A nanobody against a bacterial DUF302 protein

The target was a bacterial DUF302 domain-containing protein, and the sequence used may represent just one domain of it.

Target sequence: MSVNCNYGFGCSVDFSFEGTIEKIEQLLDKRGFRVHTQLKLHDIVGDDADCSFGRYIILGACNPEFAQQLFKADPNIGLLMPCNIVVYELQSGGCRVMIKDPARIMDMISSPVAIEASINVKALLEEVIEELS

Starting nanobody: QVQLVETGGGLVQAGGSLRLSCAASGNVFRIYVAGWFRQAPGKQRELVAAIKSSGRTIYADSVKGRFTISRDNTKGSVYLQMNSLKPEDTAVYYCAAIILNSDGSLRVYWGRGTQVTVSS

A model of the two together, with the target as the first chain:
């Protein structure tokens, strides 16, 4: 259920790939995040016999209020945005959802406003994963 | 279940000092990032001070030189020393922490807040 790695947190779900993406978008929208970019990695890398997962999509989500705070503090903060969310099919069935963890990049941030925004974004994304699981 | 509890708030005269403490209840492995936020009446909650995983500290301009954040990972505690207090520092002060749990997860926790009132 709960899954963690050095740069992300998430969960596994029993929804279809399309259903998982739809649910994630709904939970993000509820908290003011909108998905602005999508990268269907499975279309780019093709059929690789060494892949241990099925379809794989990278979603880029932003909340405008926090984005405004971050860019005001540092215009180069765009290198650390958007909030990347990955969804991929598991061989066992269902999907894995992982979110880039804002906490792991805070040591690279020196602005108080950007730290504040990052803490708040992380709390909201934790709620998304809790409601999804 | 981890919970953060703030103590040390109260009424103080301008120019005085207070020390806020934030203690984590439950099985806390380590405080990874911690911060103090404040919310004055009619205002948005704002970051006052933070201490990052590296130990480096960050302060809002309005409190630099007067406030000091620290932590004790052994006790699971975070502190805010507030000196040279001004009436403008009057607010509810909230502790926030990103805590590394024993299962390897990093999670955000918020305290319930403690009132600080600075009289002129």
């Amino acid at each position: 259920m709960s899954v963690n790695c050095n740069y992300g947190f998430g969960c596994s779900v029993d929804f279809s790939f399309e259903g998982t993406i739809e649910k994630i978008e709904q939970l993000l929208d509820k908290r003011g995040f909108r998905v602005h970019t999508q990268l269907k990695l499975h279309d780019i890398v093709g059929d690789d016999a060494d892949c241990s997962f099925g379809r794989y999509i990278i979603l880029g989500a932003c909340n405008p209020e926090f984005a405004q705070q971050l860019f005001k503090a540092d215009p180069n903060i765009g290198l650390l945005m958007p909030c990347n969310i990955v969804v991929y099919e598991l061989q066992s069935g269902g999907c894995r959802v992982m979110i880039k963890d804002p906490a792991r990049i805070m040591d690279m941030i020196s602005s108080p406003v950007a730290i504040e925004a990052s803490i708040n974004v992380k709390a909201l994304l934790e709620e998304v994963i809790e409601e999804l699981s | 279940q981890v919970q953060l509890v703030e103590t040390g708030g109260g009424l103080v005269q301008a120019g005085g000092s207070l020390r806020l403490s934030c203690a984590a209840s439950g099985n806390v492995f380590r405080i990874y990032v911690a911060g103090w936020f404040r919310q004055a009446p009619g205002k948005q909650r704002e970051l006052v001070a933070a201490i990052k995983s590296s130990g480096r500290t960050i302060y809002a301009d309005s409190v630099k030189g007067r406030f000091t954040i620290s932590r004790d990972n052994t006790k699971g505690s975070v502190y805010l020393q507030m000196n040279s207090l001004k009436p403008e520092d009057t607010a509810v002060y909230y502790c926030a922490a990103i805590i590394l749990n024993s299962d390897g997860s990093l999670r955000v926790y918020w305290g319930r807040g403690t009132q600080v009132t600075v009289s002129s």

The site was largely helical, running from target A103, R104, M106 and D107 through a loop bearing I109 and S110 to the stretch from P112 to E130. The nanobody met it with all three CDR loops and with framework residues F37 and L47. Numbering is sequential along each chain and follows no antibody scheme. All structures and binding outcomes here were computed, and none was measured experimentally.

The first trial made V108T in CDR3, where the valine lay against target K122, A123 and E126 and hydrogen-bonded to E126 through its backbone. The modelled interface improved, and this design became the running best. Threonine kept the backbone bond and added a side-chain bond to E126, suggesting that a hydroxyl on a group of valine's size suited the nearby carboxylate.

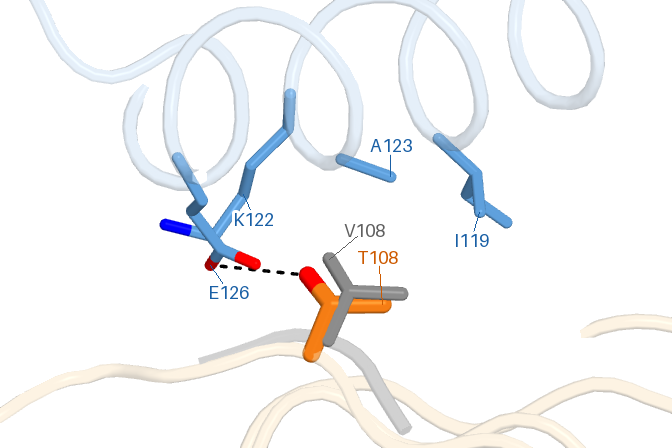
V108T beside target I119, K122, A123 and E126, with the old side chain gray, the new one orange and target residues blue. Only one of the repeated predictions is pictured each time, with dashes for its possible hydrogen bonds; the text follows the consensus of the predictions, so the two can differ.

Trial 2 made T108Y, replacing the threonine bonded to target E126. The substitution was predicted to be strongly deleterious, and no reliable binding arrangement emerged. Tyrosine also has a hydroxyl, but carries it on a large ring that probably could not fit so close to the helix.

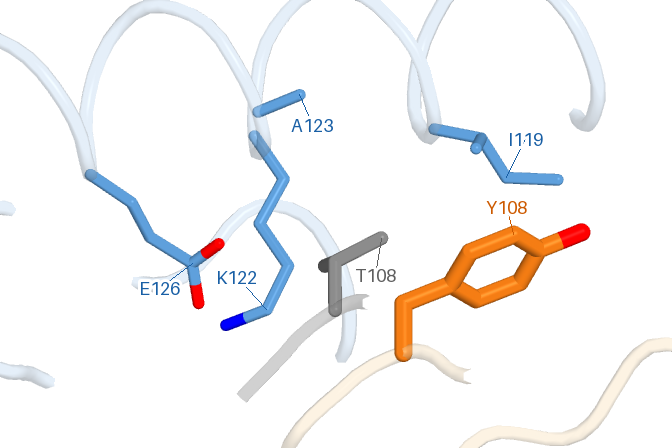
T108Y with target I119, K122, A123 and E126.

In trial 3, S53G removed a CDR2 side chain from a residue whose hydroxyl and backbone both hydrogen-bonded to target D107. The modelled interface deteriorated sharply, leaving the nanobody's placement uncertain. Glycine allows many more backbone conformations and may have loosened the loop.

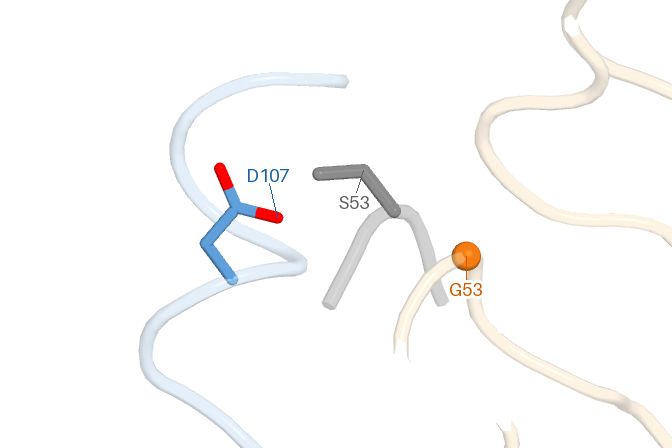
S53G next to target D107.

Trial 4 tested V33L in CDR1, where valine rested on target M106. This was predicted to be highly deleterious, and the complex could not be modelled with confidence. Leucine is also hydrophobic, so its greater reach into a confined space was the likelier problem.

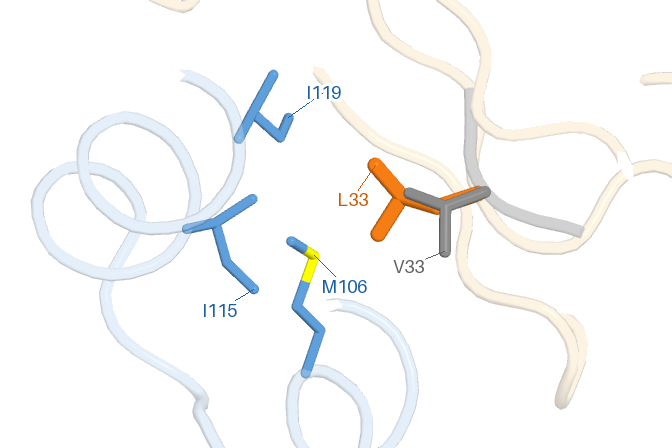
V33L among target M106, I115 and I119.

Trial 5 combined S54F/G104I. In CDR2, S54 had bonded to target D107 through both backbone and side chain, while G104 in CDR3 only grazed target N4. The modelled interface deteriorated. The phenylalanine leaned on D107 without hydrogen bonds and the isoleucine found no consistent partner, although binder K52 gained a bond to the backbone of target M106. Lost polar contacts or a constrained CDR3 could each have been responsible.

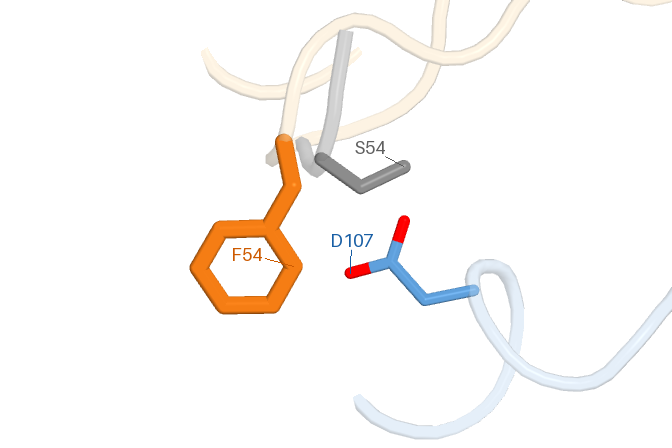
S54F beside target D107.

In trial 6, R107G removed a CDR3 arginine that formed a salt bridge with target E130. The prediction was strongly deleterious, with no dependable model of the complex. Glycine took away a positive charge facing an acidic patch and probably made the loop more mobile as well.

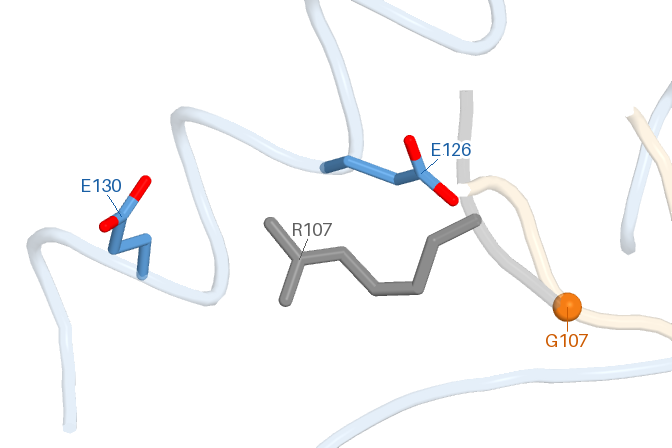
R107G opposite target E126 and E130.

Trial 7 introduced L106E at a CDR3 leucine that lay on target R104 and made a backbone hydrogen bond to target K122. The modelled interface deteriorated. Glutamate kept that bond and formed a salt bridge with R104, but also approached target D101, and the repulsion may have outweighed the attraction. Elsewhere, binder Y32 traded packing on target A103 for hydrogen bonds to A103 and D107, while binder K52 lost its hold on D107.

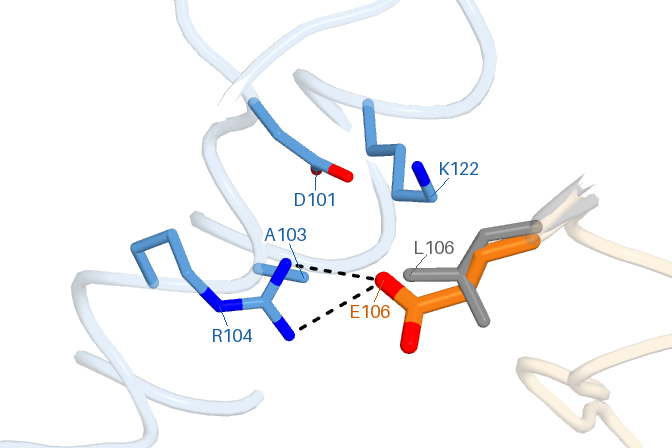
L106E with target D101, A103, R104 and K122.

Trial 8 made K52H in CDR2, where lysine lay along target D107 and hydrogen-bonded to the backbone of D107 and I109. It was predicted to be severely deleterious. Histidine settled on target M106 and the nanobody shifted. Binder Y32 and R56 gained contacts, but framework F37 left target E116, and L47 left target P112 and I115. A short, rigid ring apparently could not follow the lysine's path.

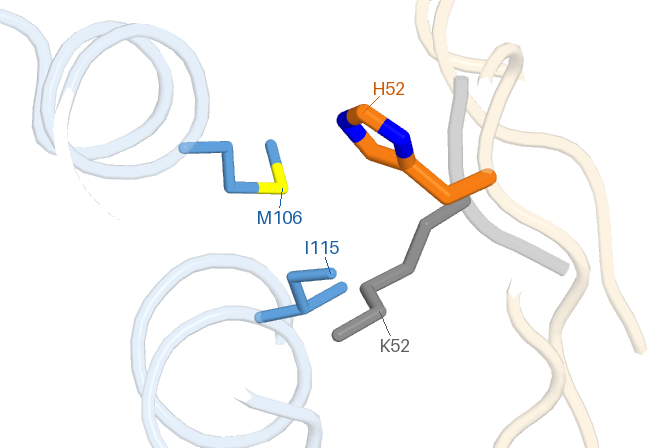
K52H near target M106 and I115, with the old binder laid onto the new pose.

Trial 9 paired Y32E/I98L. The CDR1 tyrosine had touched target A103 and hydrogen-bonded to target R104, and the CDR3 isoleucine had nestled against target A103, M106 and K122. The modelled interface deteriorated greatly, and no trustworthy pose was found. Both substitutions reshaped the surface facing A103, but this trial could not separate their effects.

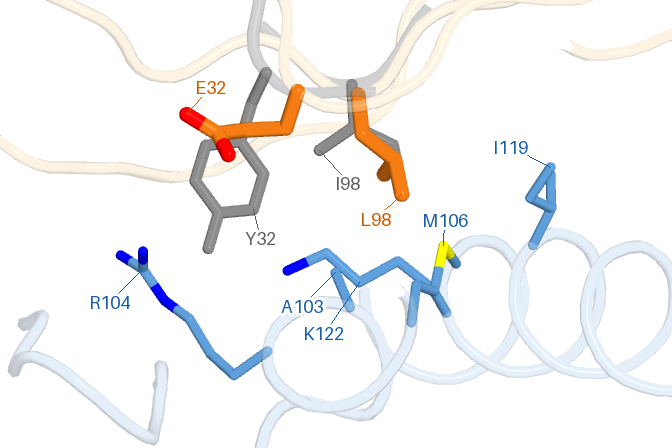
Y32E/I98L with target A103, R104, M106, I119 and K122.

Trial 10, K52F, returned to the lysine bonded to the backbone of target D107 and I109. The substitution was predicted to be strongly deleterious. Phenylalanine made contact with target M106, D107 and I115, but binder V33 lost M106 and binder S53 lost its bonds to D107. The ring seemed to make its contacts at its neighbours' expense.

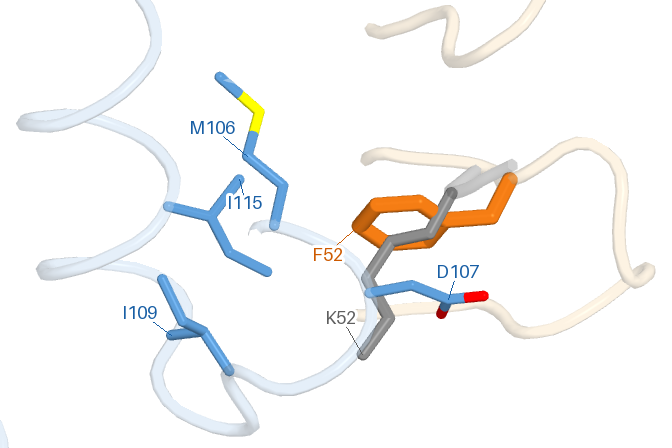
K52F among target M106, D107, I109 and I115.

In trial 11, I58V shortened a CDR2 side chain that sat on target S110, P112 and I115. The modelled interface improved, and the substitution joined V108T in the running best. Valine retained P112 and I115 and released S110. Binder F37 also lost target E116, while K52 and the S53 side chain lost hydrogen bonds to target D107. These losses do not explain the gain, though a smaller residue may have seated more easily.

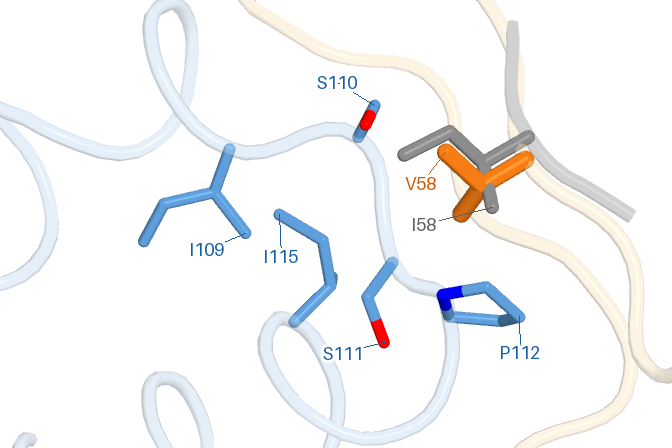
I58V with target I109, S110, S111, P112 and I115.

Trial 12 made L100V at a CDR3 leucine that only brushed target R104. A large deleterious effect was predicted. Valine had no persistent target contact, and binder K52 no longer packed against target D107. So little changed at the interface that the cause may have lain within CDR3, where branching next to the backbone could have altered the loop.

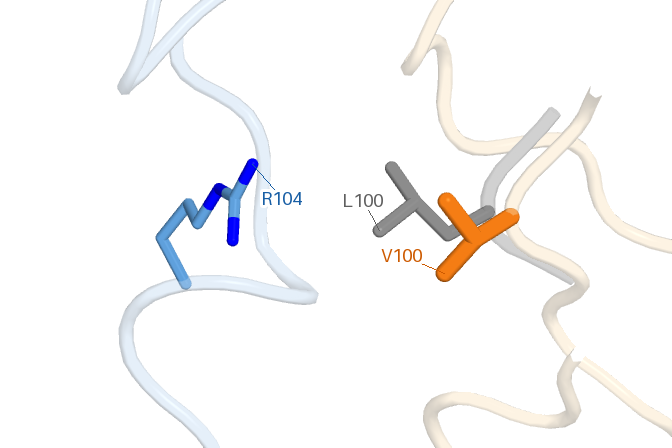
L100V near target R104.

Trial 13 repeated R107G on the newer running best, in which the arginine made only glancing contact with target E126. The modelled interface again deteriorated severely, and the pose was unreliable. With no salt bridge to lose this time, the result pointed to a role in loop shape or longer-range charge attraction.

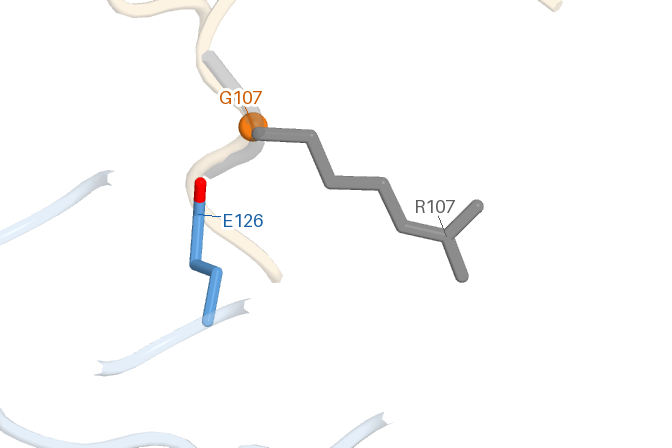
R107G beside target E126.

Trial 14 tested I98L alone, at the isoleucine lying against target A103, M106 and K122. It was predicted to be highly deleterious and gave no credible complex. Since the two residues are isomers, the position of the branch probably mattered. This substitution could have sufficed for the result of trial 9, leaving the effect of Y32E unknown.

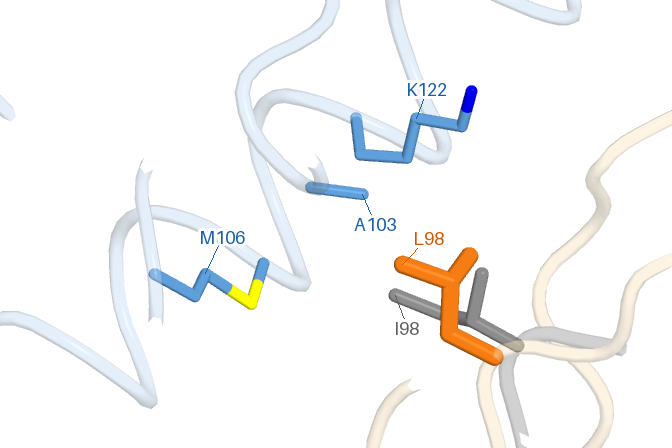
I98L against target A103, M106 and K122.

In trial 15, S105L replaced a CDR3 serine at the edge of the site, in faint contact with target N4. The modelled interface deteriorated, even though leucine packed against N4. A polar amide may have offered too little hydrophobic surface to repay a largely exposed leucine.

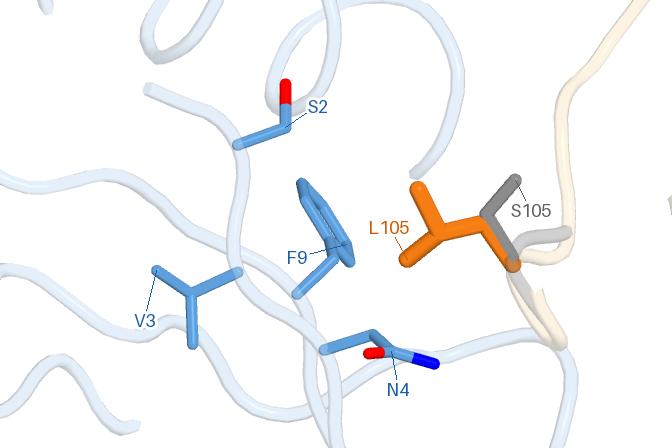
S105L near target S2, V3, N4 and F9.

Trial 16 combined S53P/L100Q. The serine now bonded to target D107 only through its backbone, and the leucine skimmed target R104. The pair was predicted to be beneficial and entered the running best. Proline rested on D107, while glutamine remained in marginal contact with R104. Binder G104 gained a backbone bond to target R104 and binder S105 settled on target N4, whereas binder I98 lost target M106 and binder L106 lost its bond to target K122. Proline may have steadied CDR2, consistent with the glycine result, but neither substitution could be credited alone.

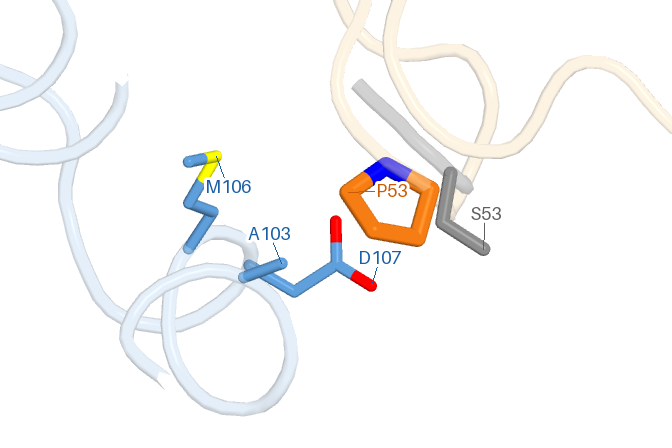
S53P with target A103, M106 and D107.

Trial 17 made K52L, where lysine now lay against target D107 and I115 and bonded to the backbone of I109. The substitution was predicted to be neutral and was not retained. Leucine touched target M106, D107 and I115, binder R56 took over the bond to I109, and binder L106 regained its bond to target K122. Framework L47 and W110 lost target P112 and I119, respectively. In this background the charge seemed dispensable, suggesting that ring shape had been the earlier difficulty.

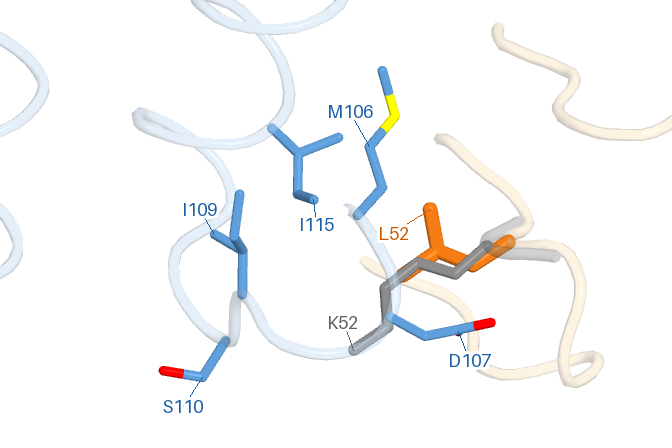
K52L with target M106, D107, I109, S110 and I115.

Trial 18 made V33A/L106A, trimming the binder side chains that rested on target M106 and R104, respectively. The modelled interface deteriorated. Binder A33 still reached M106, while A106 lost R104 and made a backbone bond to target K122. New packing of binder Y32 on R104 and P53 on M106 apparently did not make up for the lost bulk, though either substitution could have been at fault.

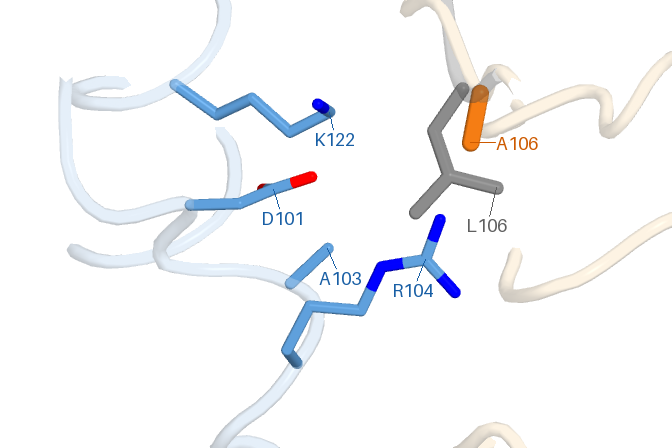
L106A with target D101, A103, R104 and K122.

The best design overall was that of trial 16, carrying S53P/I58V/L100Q/V108T. Its interface was modelled with confidence and was predicted to be greatly improved over the start.

Final nanobody: QVQLVETGGGLVQAGGSLRLSCAASGNVFRIYVAGWFRQAPGKQRELVAAIKPSGRTVYADSVKGRFTISRDNTKGSVYLQMNSLKPEDTAVYYCAAIIQNSDGSLRTYWGRGTQVTVSS

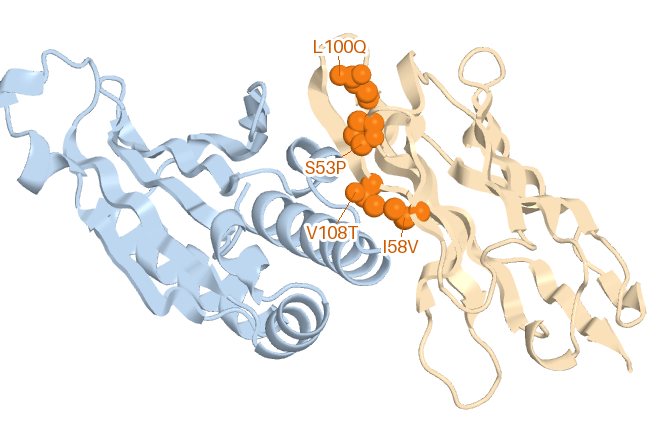
The whole final complex, with the target pale blue, the binder pale orange and side chains that differ from the start as orange spheres.

Against this target, the predictions favored closely fitted aliphatic side chains at the centre: binder V33 on target M106, I98 on target A103 and K122, and V58 on target P112 and I115. Framework L47 covered target P112, I115 and E116, and F37 and W110 covered target I119, although these positions were never varied. Around target D107, the favored design had a non-aromatic residue at binder position 52, either lysine or leucine, a hydrogen-bonding serine at 54, and proline at 53, tested only together with glutamine at 100. The acidic patch at target E126 and E130 was best met by a small hydroxyl at binder 108 and arginine at 107, which bridged both glutamates in the final model, while leucine at binder 106 suited target R104.

The predictions disfavored rings at binder positions 52 and 108, glycine at 53 and 107, an acid at 106 near target D101, and leucine at the polar edge at 105. Even the conservative V33L, I98L and L100V were predicted to be costly, so side-chain shape appeared to matter as much as chemical class.